An antibody against this Hpt domain-containing protein from Zooshikella had to cover a largely helical surface where greasy side chains lie among acidic and basic ones. The chemical problem was to bury the nonpolar patches without leaving nearby polar groups short of partners. Every structure and every effect on binding described here was computed, with nothing measured at the bench.

Target: MEHIDLAALQELQEVMEDEYNQLVETFIRDSEQRIAAMDEALAEHDAEQMRELAHSLKGSCLNMFITPLAHLAREIENLARERQLEPISPLILGLQQEFKTVSRLLKETLTD

Starting Fv: VH: EVQLVESGGGLVQPGGSLRLSCAASGFSIRFSPTHWVRQAPGKGLEWVAATQVIEGTTTYADSVKGRFTISADTSKNTAYLQMNSLRAEDTAVYYCARGVIVSPYLFAYWGQGTLVTVSS VL: DIQMTQSPSSLSASVGDRVTITCRASQSIFDYLAWYQQKPGKAPKLLIYSASTLQSGVPSRFSGSRSGTDFTLTISSLQPEDFATYYCQQYFELATFGQGTKVEIK

Predicted complex (target, then binder):
Amino acid sequence: MEHIDLAALQELQEVMEDEYNQLVETFIRDSEQRIAAMDEALAEHDAEQMRELAHSLKGSCLNMFITPLAHLAREIENLARERQLEPISPLILGLQQEFKTVSRLLKETLTD
Amino acid sequence: EVQLVESGGGLVQPGGSLRLSCAASGFSIRFSPTHWVRQAPGKGLEWVAATQVIEGTTTYADSVKGRFTISADTSKNTAYLQMNSLRAEDTAVYYCARGVIVSPYLFAYWGQGTLVTVSS
Amino acid sequence: DIQMTQSPSSLSASVGDRVTITCRASQSIFDYLAWYQQKPGKAPKLLIYSASTLQSGVPSRFSGSRSGTDFTLTISSLQPEDFATYYCQQYFELATFGQGTKVEIK
């Protein structure tokens, strides 16, 4: 399974032109912040905050054609909606690992 | 250069309908979220509706849900706001705004607005 | 559902003054807070996003900060072109604006 739909991302890159590098850098920074905030929401047993963070990350990933990461975020969102926080901890670990891979691949698409 | 140009505003009676257009240039509404934000005379800003073509979603403020429909025609790079069952409280300048792809409700670019007046 | 409470509603200041505007969120919005400037008859202009990051082309006299759910816009030395209405806006869940702060010339 592809971590990123690179063909769709290439089309986005062509449309964005000079803005593309900033888009990638913003995605990485914002996603790092959201994932870190999920650890806080879990520690505080805040299911609504967890749902909102996961929903936001899912949307950003879909818009960047990063489907596996979006699917992990959707699983977390669904569990948080049902207030089932215990299963989310291992999913956050999987999310962090997938995000590390996605971040590396996105950085390889940056242009001079 | 990014531009958003609204049109279609005017005077309409309560209960009437009106369709606003937002012609976008310098970016693609297929990829960028597109919004309507309104401002009643002398009042603050109120987000109204969003369309995110890639995600396949439309979203509405509670104050307009069921009465307004946002849509996009990507071949014309134009978004629309169909407003039905208009009320006096819908009187406002309606702005089209471009969201940021990874933060869809952050409004980096705005049109100059089109005035809708709902009055007898 | 996230409410943004902005204060003051208006203020009068002189060129060169330090101006501070505050905004409080009804729940945590992390750093998902933007500040806009609006002049009469014009559309809003994005000044700051992510609570403290200046938008390209915005003068460095503008700054933003966060403490918990409290956010501050500061203009370190007010200029004639800064007389306007300022809005905060959360973008964590949908979009909600503060009611605005009108900055007037004294």

Numbering runs sequentially along each chain, and residues without a heavy-chain or light-chain label belong to the target. Each candidate was built from, and compared with, the best design so far, called the parent.

Light-chain F30I replaced a CDR-L1 ring that lay against target A37 and L53. The modelled interaction got stronger, and this became the parent. The isoleucine only grazed Q33, A37 and L53, but hydrogen bonds appeared from light-chain Q27 to Q49 and from light-chain D31 to Q33. A smaller side chain may have let the loop settle better.

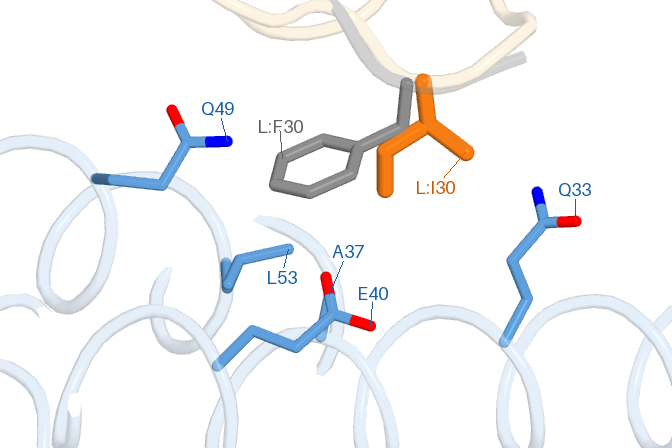
Light-chain F30I near target Q33, A37 and L53, with the old side chain gray, the new one orange and target residues blue. Throughout, dashed lines are the polar contacts of just the one model drawn; only those that persist from model to model count as bonds in the text.

Heavy-chain F31H changed a CDR-H1 phenylalanine nestled among E11, L12, V15 and F65. Predicted binding was weaker, so the parent stayed. Histidine retained only L12, probably because a smaller, polar ring covered this mostly hydrophobic patch poorly.

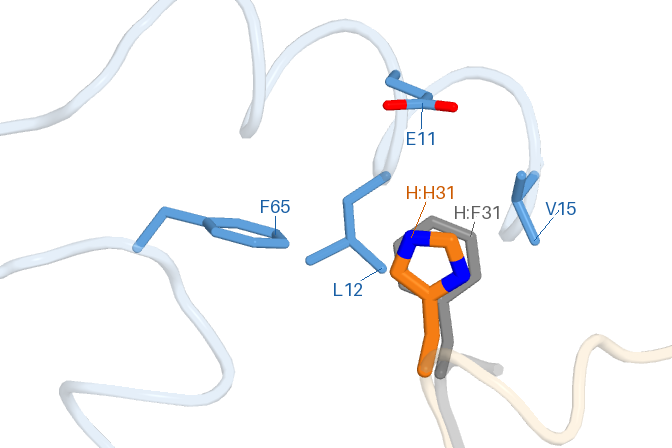
Heavy-chain F31H with target E11, L12, V15 and F65.

Heavy-chain V102A + light-chain S28L altered two loops. The CDR-H3 valine had contacted L23, T26, F27 and M64, with a backbone hydrogen bond to S60, while the CDR-L1 serine merely brushed Q49. This candidate scored far below the parent and was dropped. No reliable binding arrangement emerged. Lost hydrophobic bulk at the valine was a plausible cause, but neither mutation was tested alone.

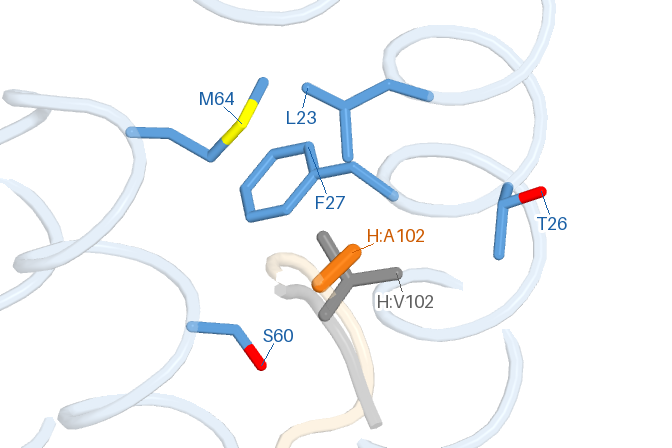
Heavy-chain V102A with target L23, T26, F27, S60 and M64.

Light-chain Y32F removed the hydroxyl from a CDR-L1 ring resting on D30 and R34. It was predicted to be beneficial and was kept. Phenylalanine held both contacts. The hydroxyl had bonded to R34 in the starting design but no longer did in the parent, so removing it may have spared the cost of burying an unpaired polar group.

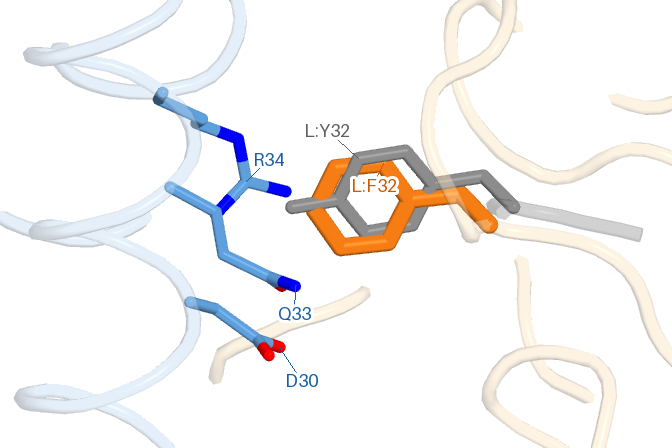
Light-chain Y32F beside target D30, Q33 and R34.

Heavy-chain R30T + light-chain F92I replaced a CDR-H1 arginine salt-bridged to E11 and a CDR-L3 ring lying across Q49, E52 and L53. The modelled interaction weakened, and the pair was discarded. Threonine found no lasting partner, and isoleucine just skimmed L53 and S56. Either loss could have been responsible.

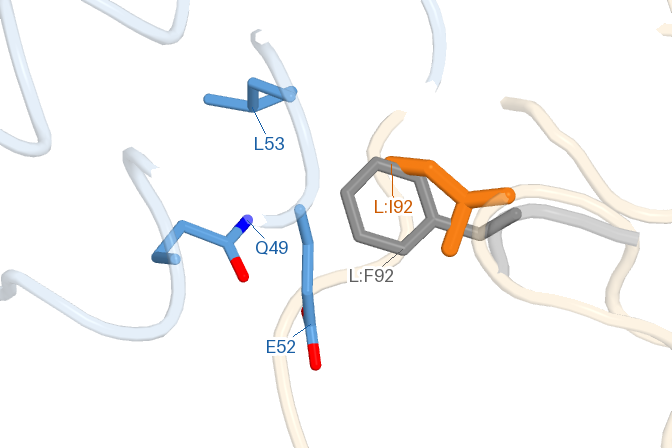
Light-chain F92I, from the double mutant, with target Q49, E52 and L53.

Light-chain Q27R put a charge in CDR-L1 where glutamine had hydrogen-bonded to Q49 and E52. The mutation was predicted to be neutral and was not retained. Arginine formed a salt bridge with E52 but gave up Q49, apparently an even trade.

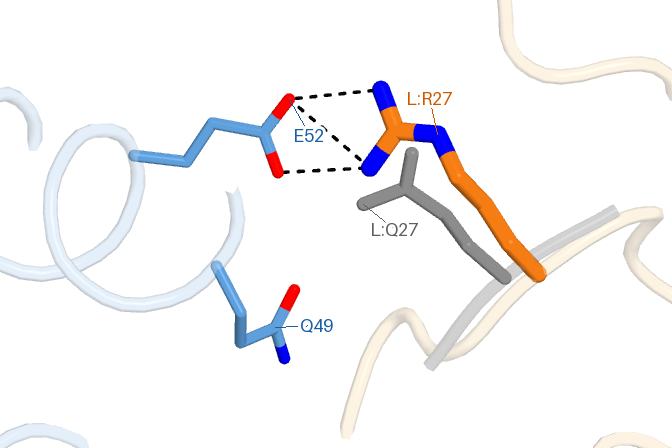
Light-chain Q27R next to target Q49 and E52.

Light-chain F92Y added a hydroxyl to the ring covering Q49, E52 and L53. It scored below the parent, which remained in place. Tyrosine kept E52 and L53, but both it and light-chain Q27 lost Q49. A new hydrogen bond from light-chain Y49 to Q22 evidently did not compensate. The hydroxyl may have fitted poorly and shifted the light-chain loops.

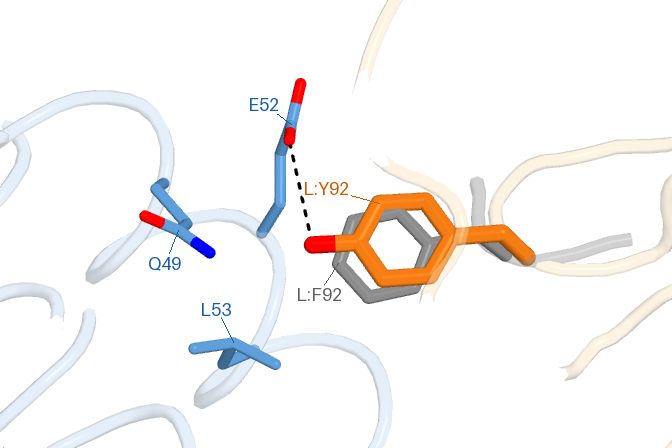
Light-chain F92Y against target Q49, E52 and L53.

Heavy-chain S103D exchanged a CDR-H3 serine that had hydrogen-bonded to D30. Predicted binding was stronger, and the aspartate was carried forward. It sat close to the like charge of D30, yet made a salt bridge with R34. That attraction presumably outweighed the repulsion, which shows why every charge around a position matters.

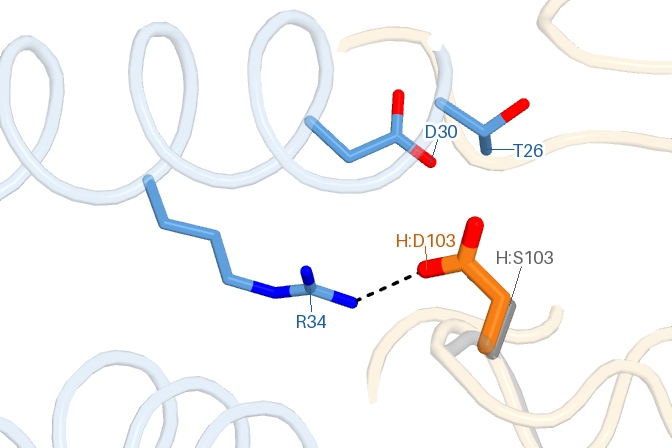
Heavy-chain S103D with target T26, D30 and R34.

Light-chain F92I, now on its own, again removed the ring from Q49, E52 and L53. It scored about level with the parent and was not adopted. The isoleucine's backbone hydrogen-bonded to S56, light-chain S28 gained a backbone bond to Q49, light-chain E93 paired with R51, and heavy-chain E55 met L62. These gains may have offset the lost ring. The result cast suspicion on heavy-chain R30T in the earlier pair, although the parent had since changed.

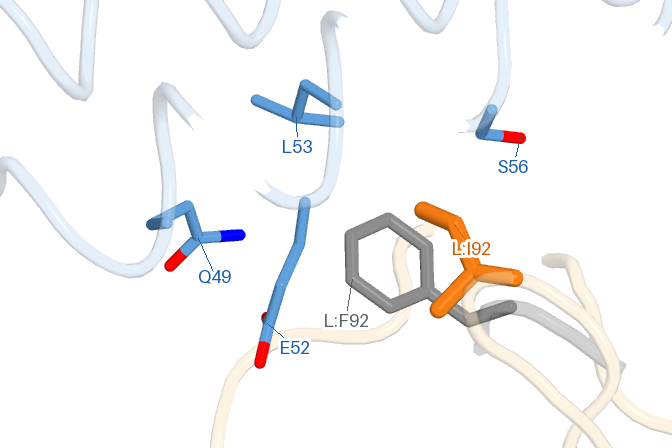
Light-chain F92I with target Q49, E52, L53 and S56.

Heavy-chain I54E + light-chain F32P replaced the CDR-H2 isoleucine touching F65 and the ring over D30 and R34. The combination was predicted to be strongly deleterious and was rejected. The complex could not be modelled with confidence. A carboxylate beside an aromatic patch and a proline constraining CDR-L1 were both plausible problems, and their effects could not be separated.

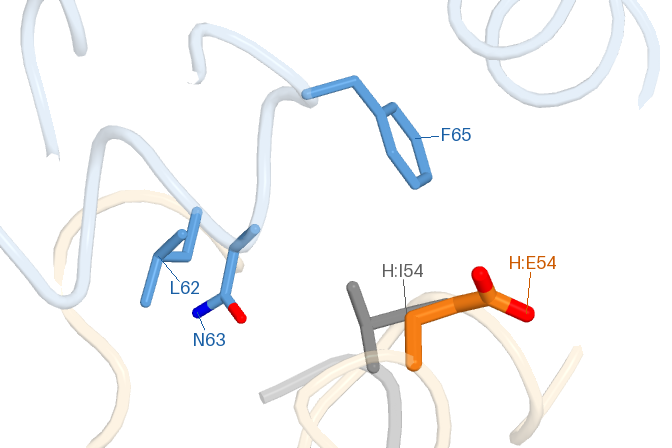
Heavy-chain I54E near target L62, N63 and F65.

Light-chain E93P changed a CDR-L3 glutamate that leaned on E52. Predicted binding was essentially unchanged, as was the choice of parent. Proline still touched E52, light-chain F92 traded Q49 for S56, and light-chain Q27 lost its bond to Q49. The acid therefore seemed dispensable.

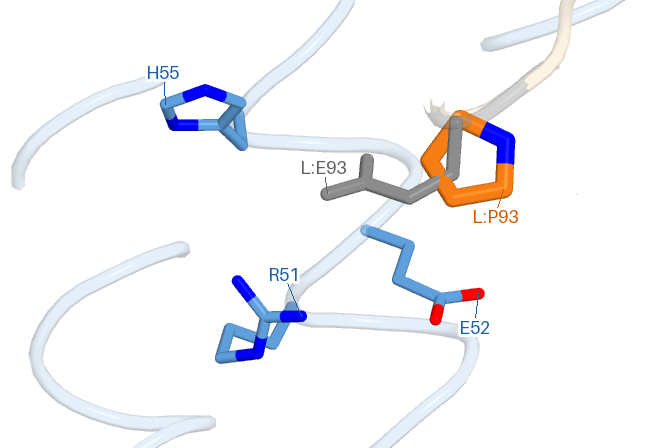
Light-chain E93P beside target R51, E52 and H55.

Light-chain Q27H revisited the glutamine bonded to Q49 and E52. The modelled interaction held steady, and glutamine stayed. Histidine hydrogen-bonded to E52 alone. Like the arginine result, this suggested that several donors could serve E52.

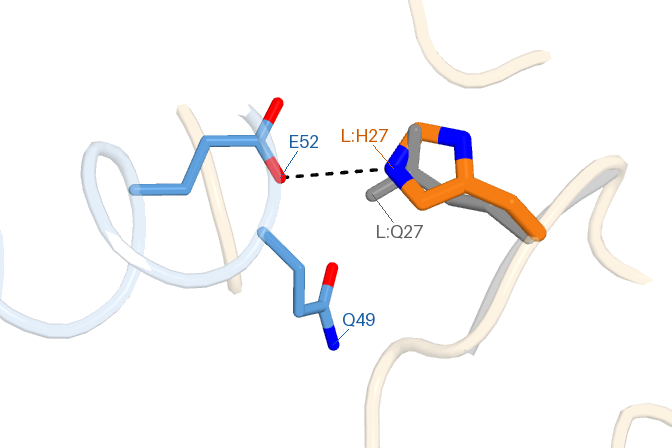
Light-chain Q27H with target Q49 and E52.

Light-chain I30L moved the branch point of a side chain that by now rested on Q33 and A37. It was predicted to be neutral and was set aside. Leucine kept both contacts, and light-chain D31 gained a contact with Q33. Moderate aliphatic size seemed to matter more than exact shape.

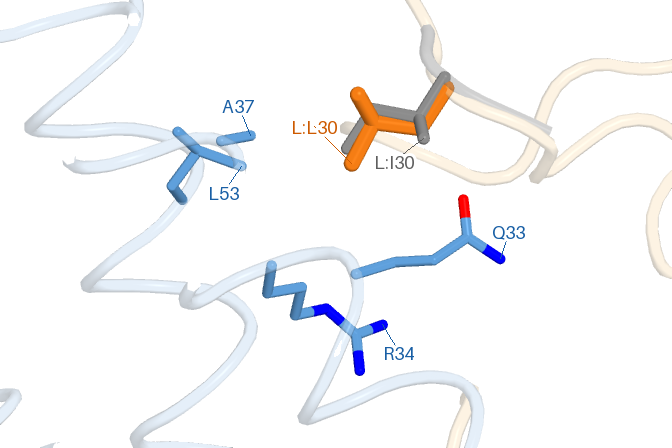
Light-chain I30L among target Q33, R34, A37 and L53.

Heavy-chain E55Q + heavy-chain V100G changed a CDR-H2 glutamate in faint contact with G59, L62 and N63, and a CDR-H3 valine with no consistent target partner. The pair scored above the parent and replaced it. Glutamine lay against L62 and N63 and hydrogen-bonded to N63 and the G59 backbone, while glycine made no stable contact. Heavy-chain I101 gained M64, and heavy-chain V102 lost L23 and M64. An amide can donate hydrogen bonds that a carboxylate cannot, but glycine may also have relaxed CDR-H3, so neither could be credited alone.

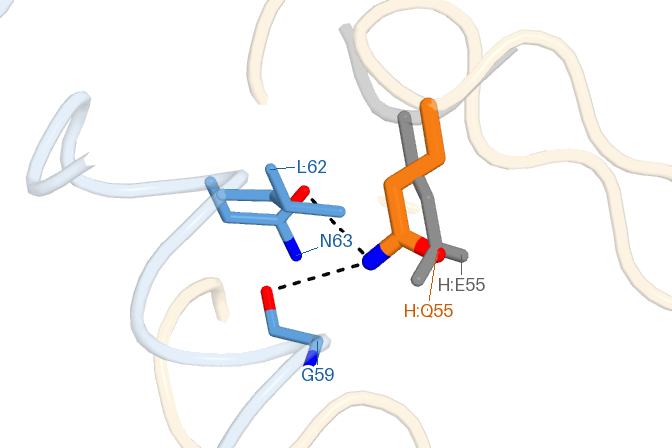
Heavy-chain E55Q with target G59, L62 and N63.

Heavy-chain I101V shortened a CDR-H3 residue that touched M16, L23, N63 and M64 and bonded to N63 through its backbone. The candidate scored much the same as the parent, so isoleucine remained. Valine preserved all these contacts, and heavy-chain V102 regained L23, suggesting that the extra carbon was not essential.

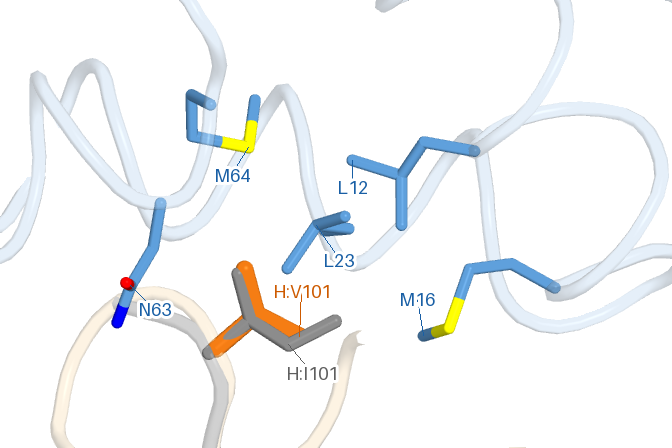
Heavy-chain I101V with target M16, L23, N63 and M64.

The best design overall combined light-chain F30I + Y32F with heavy-chain E55Q + V100G + S103D. Its predicted binding was far stronger than that of the starting Fv, and its interface was modelled with confidence.

Final Fv: VH: EVQLVESGGGLVQPGGSLRLSCAASGFSIRFSPTHWVRQAPGKGLEWVAATQVIQGTTTYADSVKGRFTISADTSKNTAYLQMNSLRAEDTAVYYCARGGIVDPYLFAYWGQGTLVTVSS VL: DIQMTQSPSSLSASVGDRVTITCRASQSIIDFLAWYQQKPGKAPKLLIYSASTLQSGVPSRFSGSRSGTDFTLTISSLQPEDFATYYCQQYFELATFGQGTKVEIK

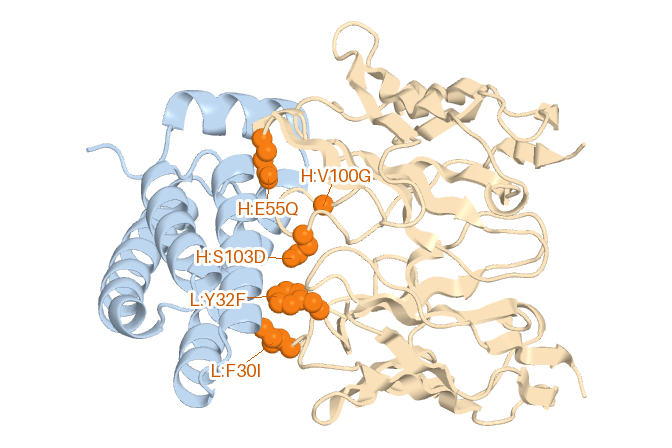
The final complex, with the target pale blue, the binder pale orange and side chains that differ from the start as orange spheres.

The predictions favored a hydrophobic center: phenylalanine at heavy-chain 31 against L12, V15 and F65, and branched aliphatic residues at heavy-chain 54, 101 and 102, the latter two also making backbone bonds to N63 and S60. Around it they favored an acid at heavy-chain 103 for R34 and, as a pair, glutamine at heavy-chain 55 with glycine at 100. Heavy-chain R30 and R98 supplied salt bridges to E11 and E19, and heavy-chain Q52 bonded to N63, though none was tested alone.

On the light-chain side, the models preferred isoleucine or leucine at 30 and phenylalanine at 32. They accepted phenylalanine or isoleucine at 92, several hydrogen-bond donors at 27, and proline at 93. They disfavored histidine at heavy-chain 31, phenylalanine at light-chain 30, and tyrosine at light-chain 32 or 92. The steepest predicted losses came from double mutations that stripped hydrophobic contacts from the heavy-chain loops while also altering CDR-L1.